Biochemist: The target, At1g07080/F10K1_15 from Pentapetalae, has this sequence: MASMPSKLLPVLVCYVFLFPFASSSDYSGVSLPSSSPKVSVGLYYESLCPYCSSFIVNHLAKLFEDDLISIVDLHLSPWGNTKLRSDNVTAVCQHGAFECFLDTVEACAIDAWPKVSDHFPFIYCVEKLVTEHKYDKWETCYEKLNLNSKPVADCLSSGHGNELALHYAAETNALQPPHKYVPWVVVDGQPLYEDYENFISYICKAYKGNKVPGACTKYATGNFIRSVKLKRSPLVSWKGVNKMWDVLERITTSLSSYIDITGLL

The starting minibinder is: MPPPPRRYRADEDDEDYDEEADRRDLRLLVASMARAAQGARDTEQIRGAMEWYLKLMLENGYNVEDIIDAFEAYAAEARRRR

The two are predicted to dock like this:
């Protein structure tokens, strides 16, 4: 059966492997002249995890306030402790279904606005609302930042958001060592464990460029701080793919009385 | 002295489930599903988007009747605004 969509397979493989290996193998067997390479910073997180939201809003944002972003390659990976069901497609999120949704929104934002200076303000806005227990208002972040909502909306409508979520699942699951909790902060390949709030001191120590940012004198010392745990019950799995088709039929009937989708059919 | 940093482990569970937050989250998901269906460019996208949201809700602990009730409440509220 030669009709297998071979174009999708290479794209998925390249997407999954290129990001982790591109930062470590961008030389392709040829050494480039030594320069002042940016320090890599990875955040592996969940959108509704209160510790992840607090880190983004109160600590990670400092990269942009102090012009530290000019020496940092920041990578945001929304998945965290999320699990896949046996179908290897459907996510079960530690903080409920809306976390899965909001992680996908943030994945779509990164895809729609690939420059960190473009997607981080949106993610910050959403995560600030999460810290305020106002994540129901997440869509106001488009207007607040004068962003067109259509690219993220299309990502969610087309199924592309699920493809992105699976890519973040794969890169999170490929971490070495495996992450133990969220937020999981990695600086130049080294996980910070419980010291993750001091990540700027690690950036400043790792940076080997000639022009040390003035902000680095501000963050010269990190202290070890023990993490405090919060527990959340696993969600009970709902069964019945057949029930999904029943729900679709009933909702489609209800939709005809409310949502004008006839122009789209 | 700064407060200790907080974290979530993969094997940790919440002891107290917030039923009110779950009901609010269901309303948000239903509204998001309706918006995605409205923004879809063809019937295949409408079906795909609705399937994605429904699978997400069902696999994360919502039952069928609550999903339907939430959607009907959303539709009724939207009709009042017109």
């Amino acid at each position: 059966m030669a009709s297998m969509p071979s174009k999708l397979l290479p794209v998925l493989v390249c997407y999954v492997f290129l990001f982790p290996f591109a930062s470590s193998s961008d030389y392709s067997g040829v050494s480039l002249p030594s320069s002042s390479p940016k320090v890599s910073v990875g955040l592996y997180y969940e959108s509704l995890c209160p510790y992840c939201s607090s880190f983004i809003v109160n600590h990670l944002a400092k990269l942009f306030e102090d012009d530290l972003i000019s020496i940092v390659d920041l990578h945001l990976s929304p998945w965290g402790n999320t699990k896949l069901r046996s179908d290897n497609v459907t996510a079960v999120c530690q903080h409920g279904a809306f976390e899965c949704f909001l992680d996908t929104v943030e994945a779509c934002a990164i895809d729609a606005w690939p420059k960190v200076s473009d997607h981080f303000p949106f993610i910050y806005c959403v995560e600030k609302l999460v810290t305020e227990h106002k994540y129901d208002k997440w869509e106001t972040c488009y207007e607040k930042l004068n962003l067109n909502s259509k690219p993220v909306a299309d990502c969610l409508s087309s199924g592309h958001g699920n493809e992105l979520a699976l890519h973040y699942a794969a890169e999170t699951n490929a971490l070495q060592p495996p992450h133990k909790y969220v937020p999981w902060v990695v600086v130049d390949g080294q996980p910070l464990y419980e010291d993750y709030e001091n990540f700027i001191s690690y950036i400043c120590k790792a940076y080997k460029g000639n022009k040390v940012p003035g902000a680095c004198t501000k963050y010269a010392t990190g202290n070890f701080i023990r993490s405090v745990k919060l527990k959340r019950s696993p969600l009970v799995s709902w069964k019945g793919v057949n029930k999904m088709w029943d729900v679709l039929e009933r909702i489609t009937t209800s939709l005809s009385s409310y949502i004008d989708i006839t122009g789209l059919l | 002295m700064p407060p200790p940093p907080r974290r979530y482990r993969a094997d940790e569970d919440d002891e107290d489930y917030d039923e009110e937050a779950d009901r609010r989250d269901l309303r948000l998901l239903v509204a998001s599903m309706a918006r995605a269906a409205q923004g879809a460019r063809d019937t295949e996208q409408i079906r795909g988007a609705m399937e994605w949201y429904l699978k997400l809700m069902l696999e994360n602990g919502y039952n069928v009747e609550d999903i339907i009730d939430a959607f009907e409440a959303y539709a009724a509220e939207a009709r009042r605004r017109r």

Where do they meet?

Structural biologist: The binder's N-terminal loop runs past target Y51, Q94 and Y181. Its first two helices cover target A97, F98 and F101, while its second and third meet the target helix spanning M244 to Y258. All structures and binding effects here are computed predictions, not laboratory measurements.

Biochemist: What does R6M/E59H do?

Structural biologist: It comes out far behind in the prediction, with no reliable pose. Binder R6 lies against target Y51, and binder E59, in helix 2, forms a salt bridge with target R85. Losing that charge pair may matter, but the changes aren't tested separately.

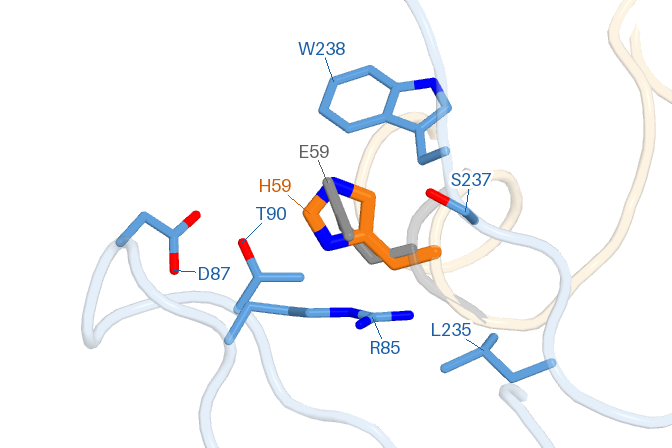
E59H near target R85 and T90, with the old side chain gray, the new orange and target residues blue. Here and below, any dashes link polar atoms that lie close in one sampled model; the text counts only contacts that most of the models share.

Biochemist: And A10V?

Structural biologist: It is predicted to be very damaging, leaving the docking uncertain. The loop alanine only grazes target Q94, so its contacts don't explain the drop.

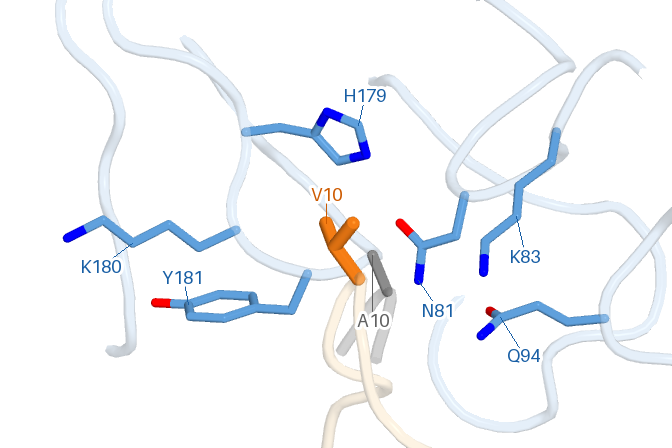
A10V near target N81, Q94 and K180.

Biochemist: How about L29E/L56Q/E59R?

Structural biologist: This mutant is predicted to diminish binding sharply, and no convincing complex emerges. Both leucines rest on target A97 and F101, a hydrophobic patch that probably disfavors polar replacements. Arginine at binder 59 could also repel target R85.

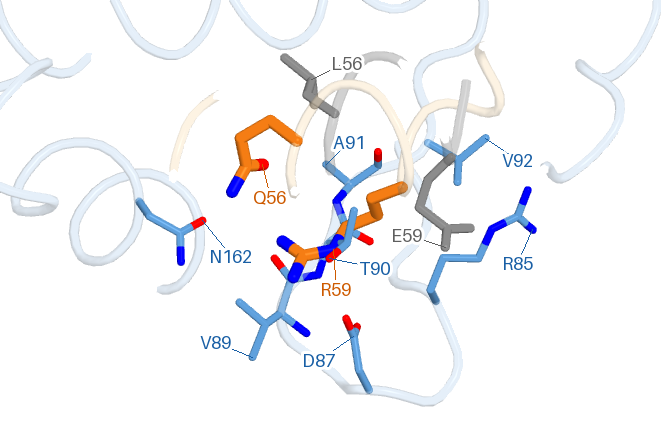
E59R and L56Q near target R85, T90 and A91.

Biochemist: What happens with R6V/R9I/Y53K?

Structural biologist: It falls far behind in the prediction, without a dependable pose. The loop loses two positive charges, and helix 2 swaps a ring lying on target F101 for a charged lysine. Any of these could contribute.

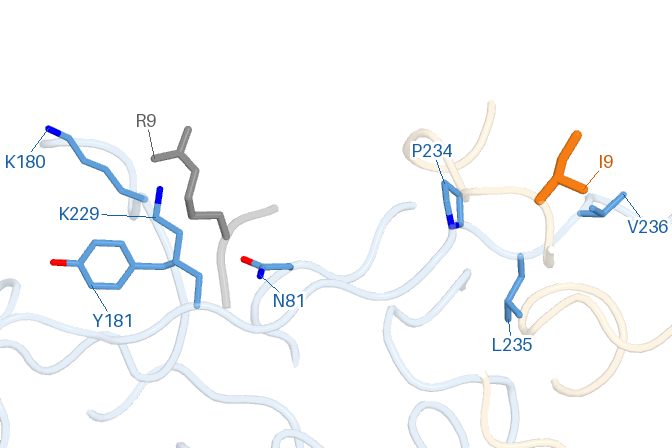
R9I near target N81, K180 and Y181.

Biochemist: And Y8F/A10V/Y53F?

Structural biologist: That comes out ahead in the prediction and becomes the parent. The pose shifts: binder F8 retains only target Q94 among the tyrosine's many partners, V10 has no steady contact, and F53 stays on target F101. In helix 1, S32 gains a hydrogen bond to target W138 and M33 reaches target F101, though R24 leaves target Y135. Tighter helix packing may be responsible. No single change gets the credit, but valine 10 evidently depends on context.

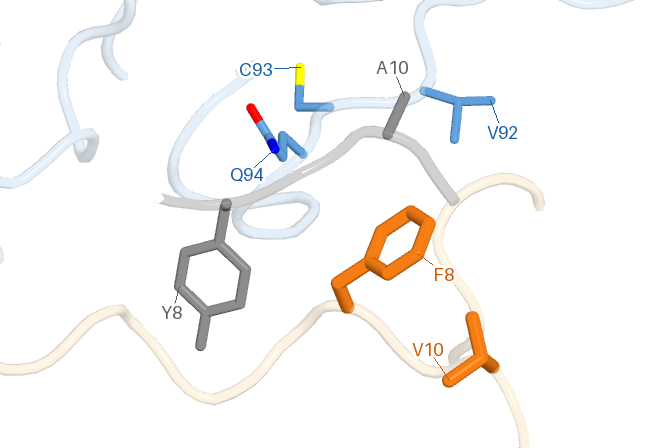
Y8F and A10V near target V92, C93 and Q94.

Biochemist: What about P5R/L56Y?

Structural biologist: It is predicted to be very harmful, and the binder's placement becomes uncertain. Binder P5 has no lasting partner, whereas L56 sits against target C100, where a tyrosine may be too bulky.

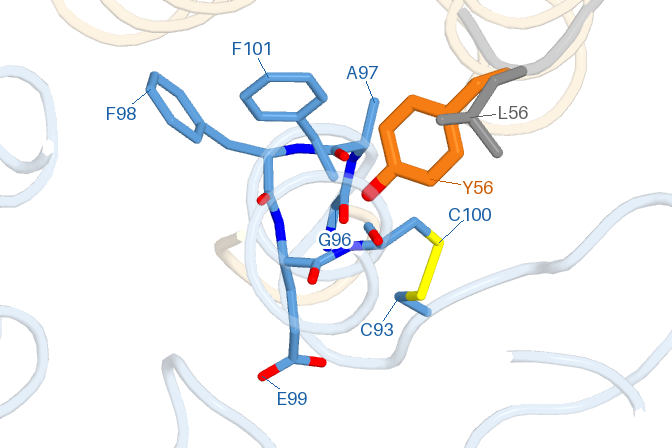
L56Y near target A97, C100 and F101.

Biochemist: How does F8V/R35Q/R41Y fare?

Structural biologist: Far behind in the prediction, with no trustworthy pose. It removes the ring touching target Q94 and the charge paired with target E139, both plausible costs. Binder R41 has no regular contact to lose.

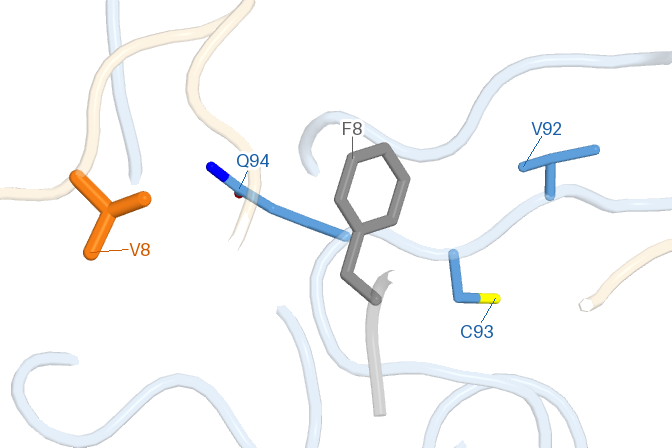
F8V near target V92, C93 and Q94.

Biochemist: And A49E?

Structural biologist: That alone is predicted to diminish binding greatly, leaving no clear docking. The helix 2 alanine lies against target S157, probably too snugly for a long, charged side chain.

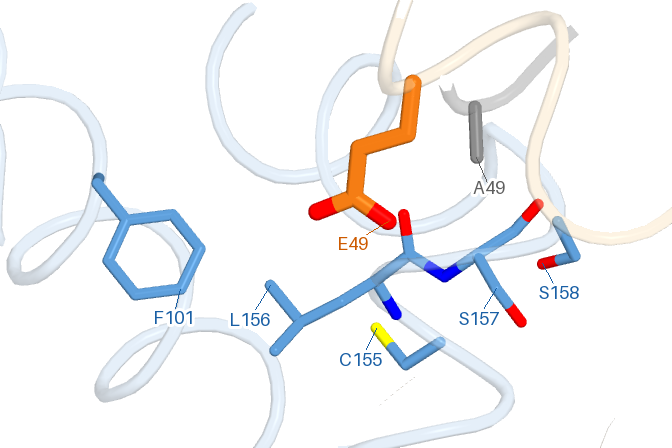
A49E near target L156, S157 and S158.

Biochemist: What does R7Q do?

Structural biologist: It is predicted to be harmless but no improvement, so the parent stays. Glutamine touches target Y181, whereas the parent's arginine has no steady partner. However, the pose shifts and binder K55 loses its salt bridge to target D87, perhaps offsetting the gain.

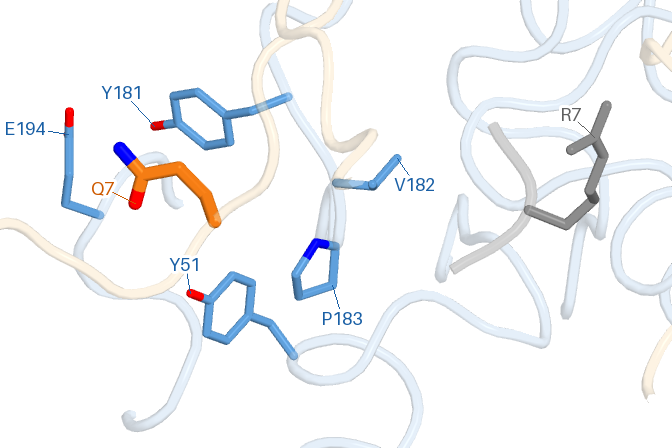
R7Q near target Y51, Y181 and E194.

Biochemist: And D25E/A37Y?

Structural biologist: It is predicted to be tolerated, about level with the parent, which stays. Binder E25 keeps the hydrogen bond to target Y135 and reaches target F98, while Y37 settles against target S157. In the shifted pose, binder W52 leaves target T104 and binder E59 loses a hydrogen bond to target R85, so gains and losses may cancel.

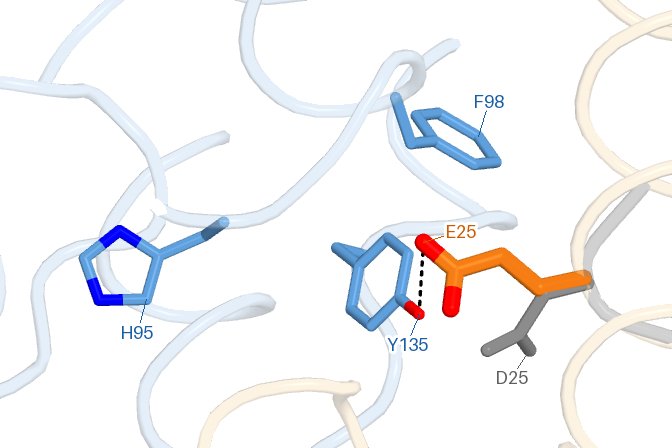
D25E near target H95, F98 and Y135.

Biochemist: What about R7H?

Structural biologist: It is predicted to boost binding, and this mutant is now the parent. Histidine lies against target Y181, and as the pose adjusts, binder L28 gains target F98 and Y135, and binder A36 gains target A153. Glutamine also reaches that tyrosine, so contact alone seems insufficient. The ring may suit an aromatic neighbor better, or the helix contacts may matter more.

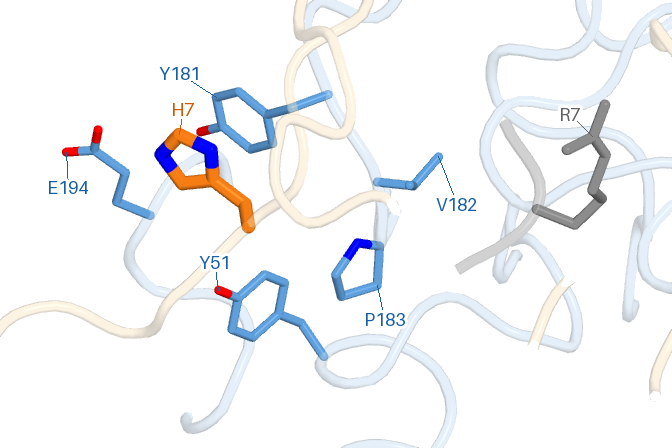
R7H near target Y51, Y181 and E194.

Biochemist: And Q38I/A75E?

Structural biologist: It comes out behind in the prediction. Neither position, in a loop and helix 3 respectively, touches the target consistently before or after. The pose moves, but the contacts offer no explanation.

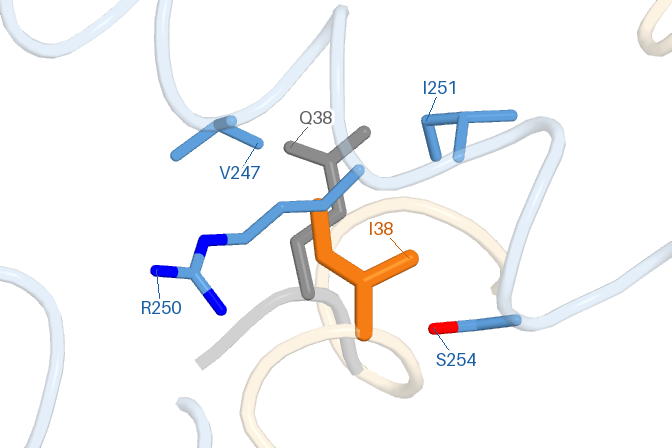
Q38I with target V247, R250, I251 and S254.

Biochemist: How about P5M?

Structural biologist: It is predicted to be harmful. In this parent, the proline rests on target E194, Y196 and E197, and methionine keeps none of them. Binder F8 and V10 also lose target Q94, and binder L28 loses target F98. Proline's rigidity may help seat the loop.

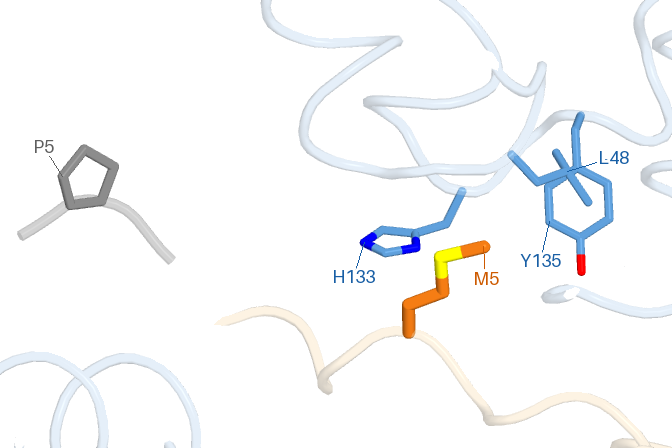
P5M with target L48, H133 and Y135.

Biochemist: And R9P/G48A?

Structural biologist: The pair is predicted to be advantageous and is carried forward. Proline preserves the backbone hydrogen bonds to target N81 and Q94, and alanine, like glycine, makes no steady contact. With a shift in pose, binder E51 and L54 gain target L248, and L54 also meets target V247. Proline may stiffen the loop and alanine may stabilize helix 2, but their effects can't be separated.

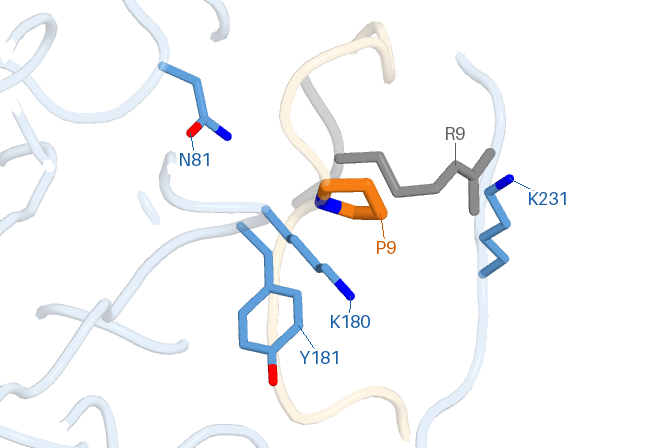
R9P near target N81, K180 and Y181.

Biochemist: What does A49V/N60Q do?

Structural biologist: It is predicted to diminish binding. Valine still touches target S157. Binder N60 hydrogen-bonds to the backbone of target A91 and C93, while the longer glutamine adds packing but keeps only the C93 bond. Binder L28 also loses target F98 and Y135. The extra bulk may disturb a close fit.

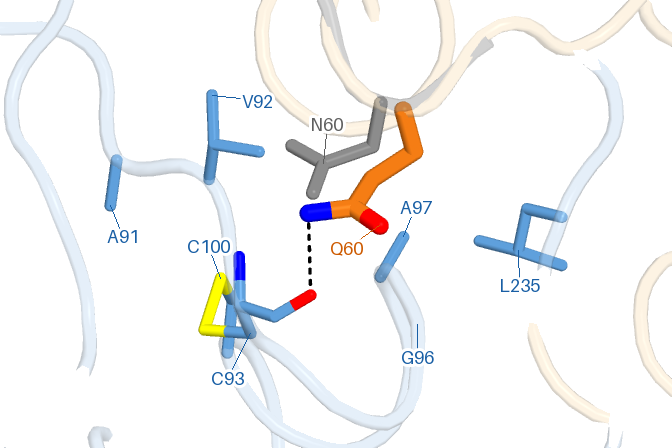
N60Q near target A91, V92 and C93.

Biochemist: And R35E/A40V?

Structural biologist: It is predicted to be severely damaging. Binder 35 loses its salt bridge and places a negative charge near target E139, while position 40 only brushes target S157 either way. Binder S32 also loses its packing on target W138. The charge reversal is the likelier cause, though it isn't isolated.

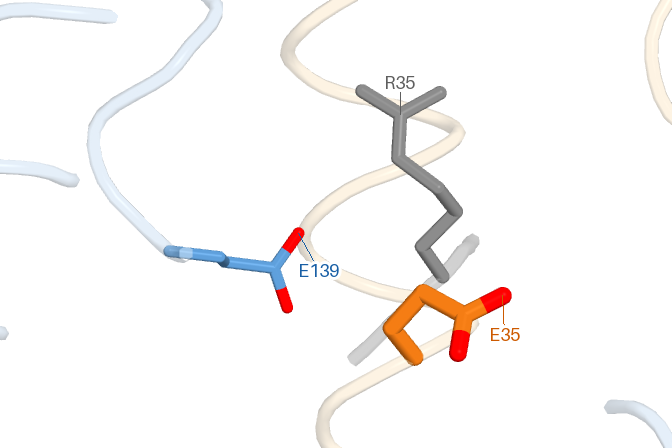
R35E near target E139.

Biochemist: What about E15P/G39R?

Structural biologist: It comes out far behind in the prediction. Binder R39 gains a salt bridge to target E139 and a hydrogen bond to target S149, but proline removes binder E15's salt bridge to target R232. The pose shifts, and binder R6, H7 and F8 lose contacts with target Y196, Y181 and Y51, respectively. The loosened loop may outweigh the new bonds.

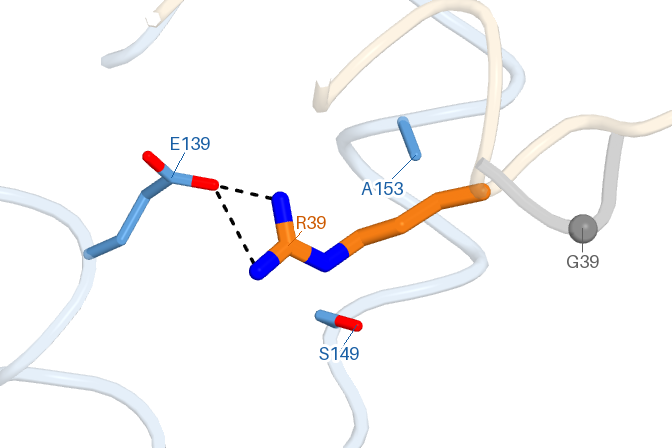
G39R near target E139, S149 and A153.

Biochemist: Which design is best overall?

Structural biologist: The one carrying R7H/Y8F/R9P/A10V/G48A/Y53F, which comes out far ahead of the start in the prediction, with a confidently modelled interface: MPPPPRHFPVDEDDEDYDEEADRRDLRLLVASMARAAQGARDTEQIRAAMEWFLKLMLENGYNVEDIIDAFEAYAAEARRRR

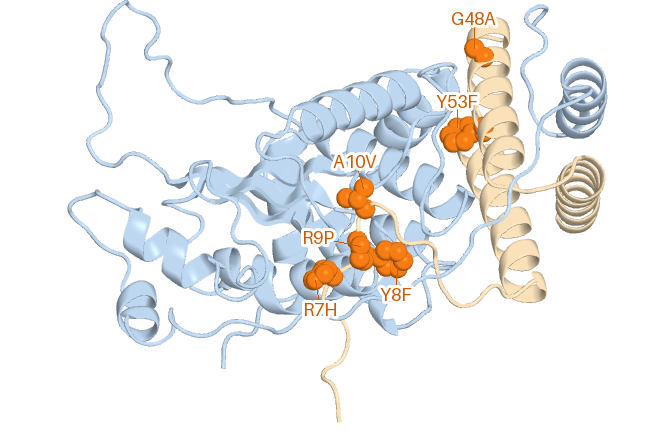
The whole final complex, target pale blue and binder pale orange, with side chains that differ from the start as orange spheres.

Biochemist: So what does this target want?

Structural biologist: The predictions favor a well-seated loop, with proline at binder 5, histidine at 7 against target Y181, and phenylalanine at 8, now against target Y51, Q94 and H95. Backbone hydrogen bonds from binder 8 to 10 hold it along target N81, Q94, K180 and V182.

They favor hydrophobic side chains at binder 28, 29, 53 and 56 over the target patch from A97 to F101, and at 50, 54, 58 and 71 along the target helix from M244 to L255. Binder 49 appears best kept small, and asparagine at 60 suits the target backbone at A91 and C93. Around these, binder E15, R35 and E59 pair with target R232, E139 and R85.

The predictions argue against polar groups on the hydrophobic patch, extra bulk at binder 49, 56 or 60, and breaking those charge pairs. Only the warnings against A49E and against replacing P5 with methionine rest on single changes; the rest of this advice on what to avoid is inferred from combined mutants.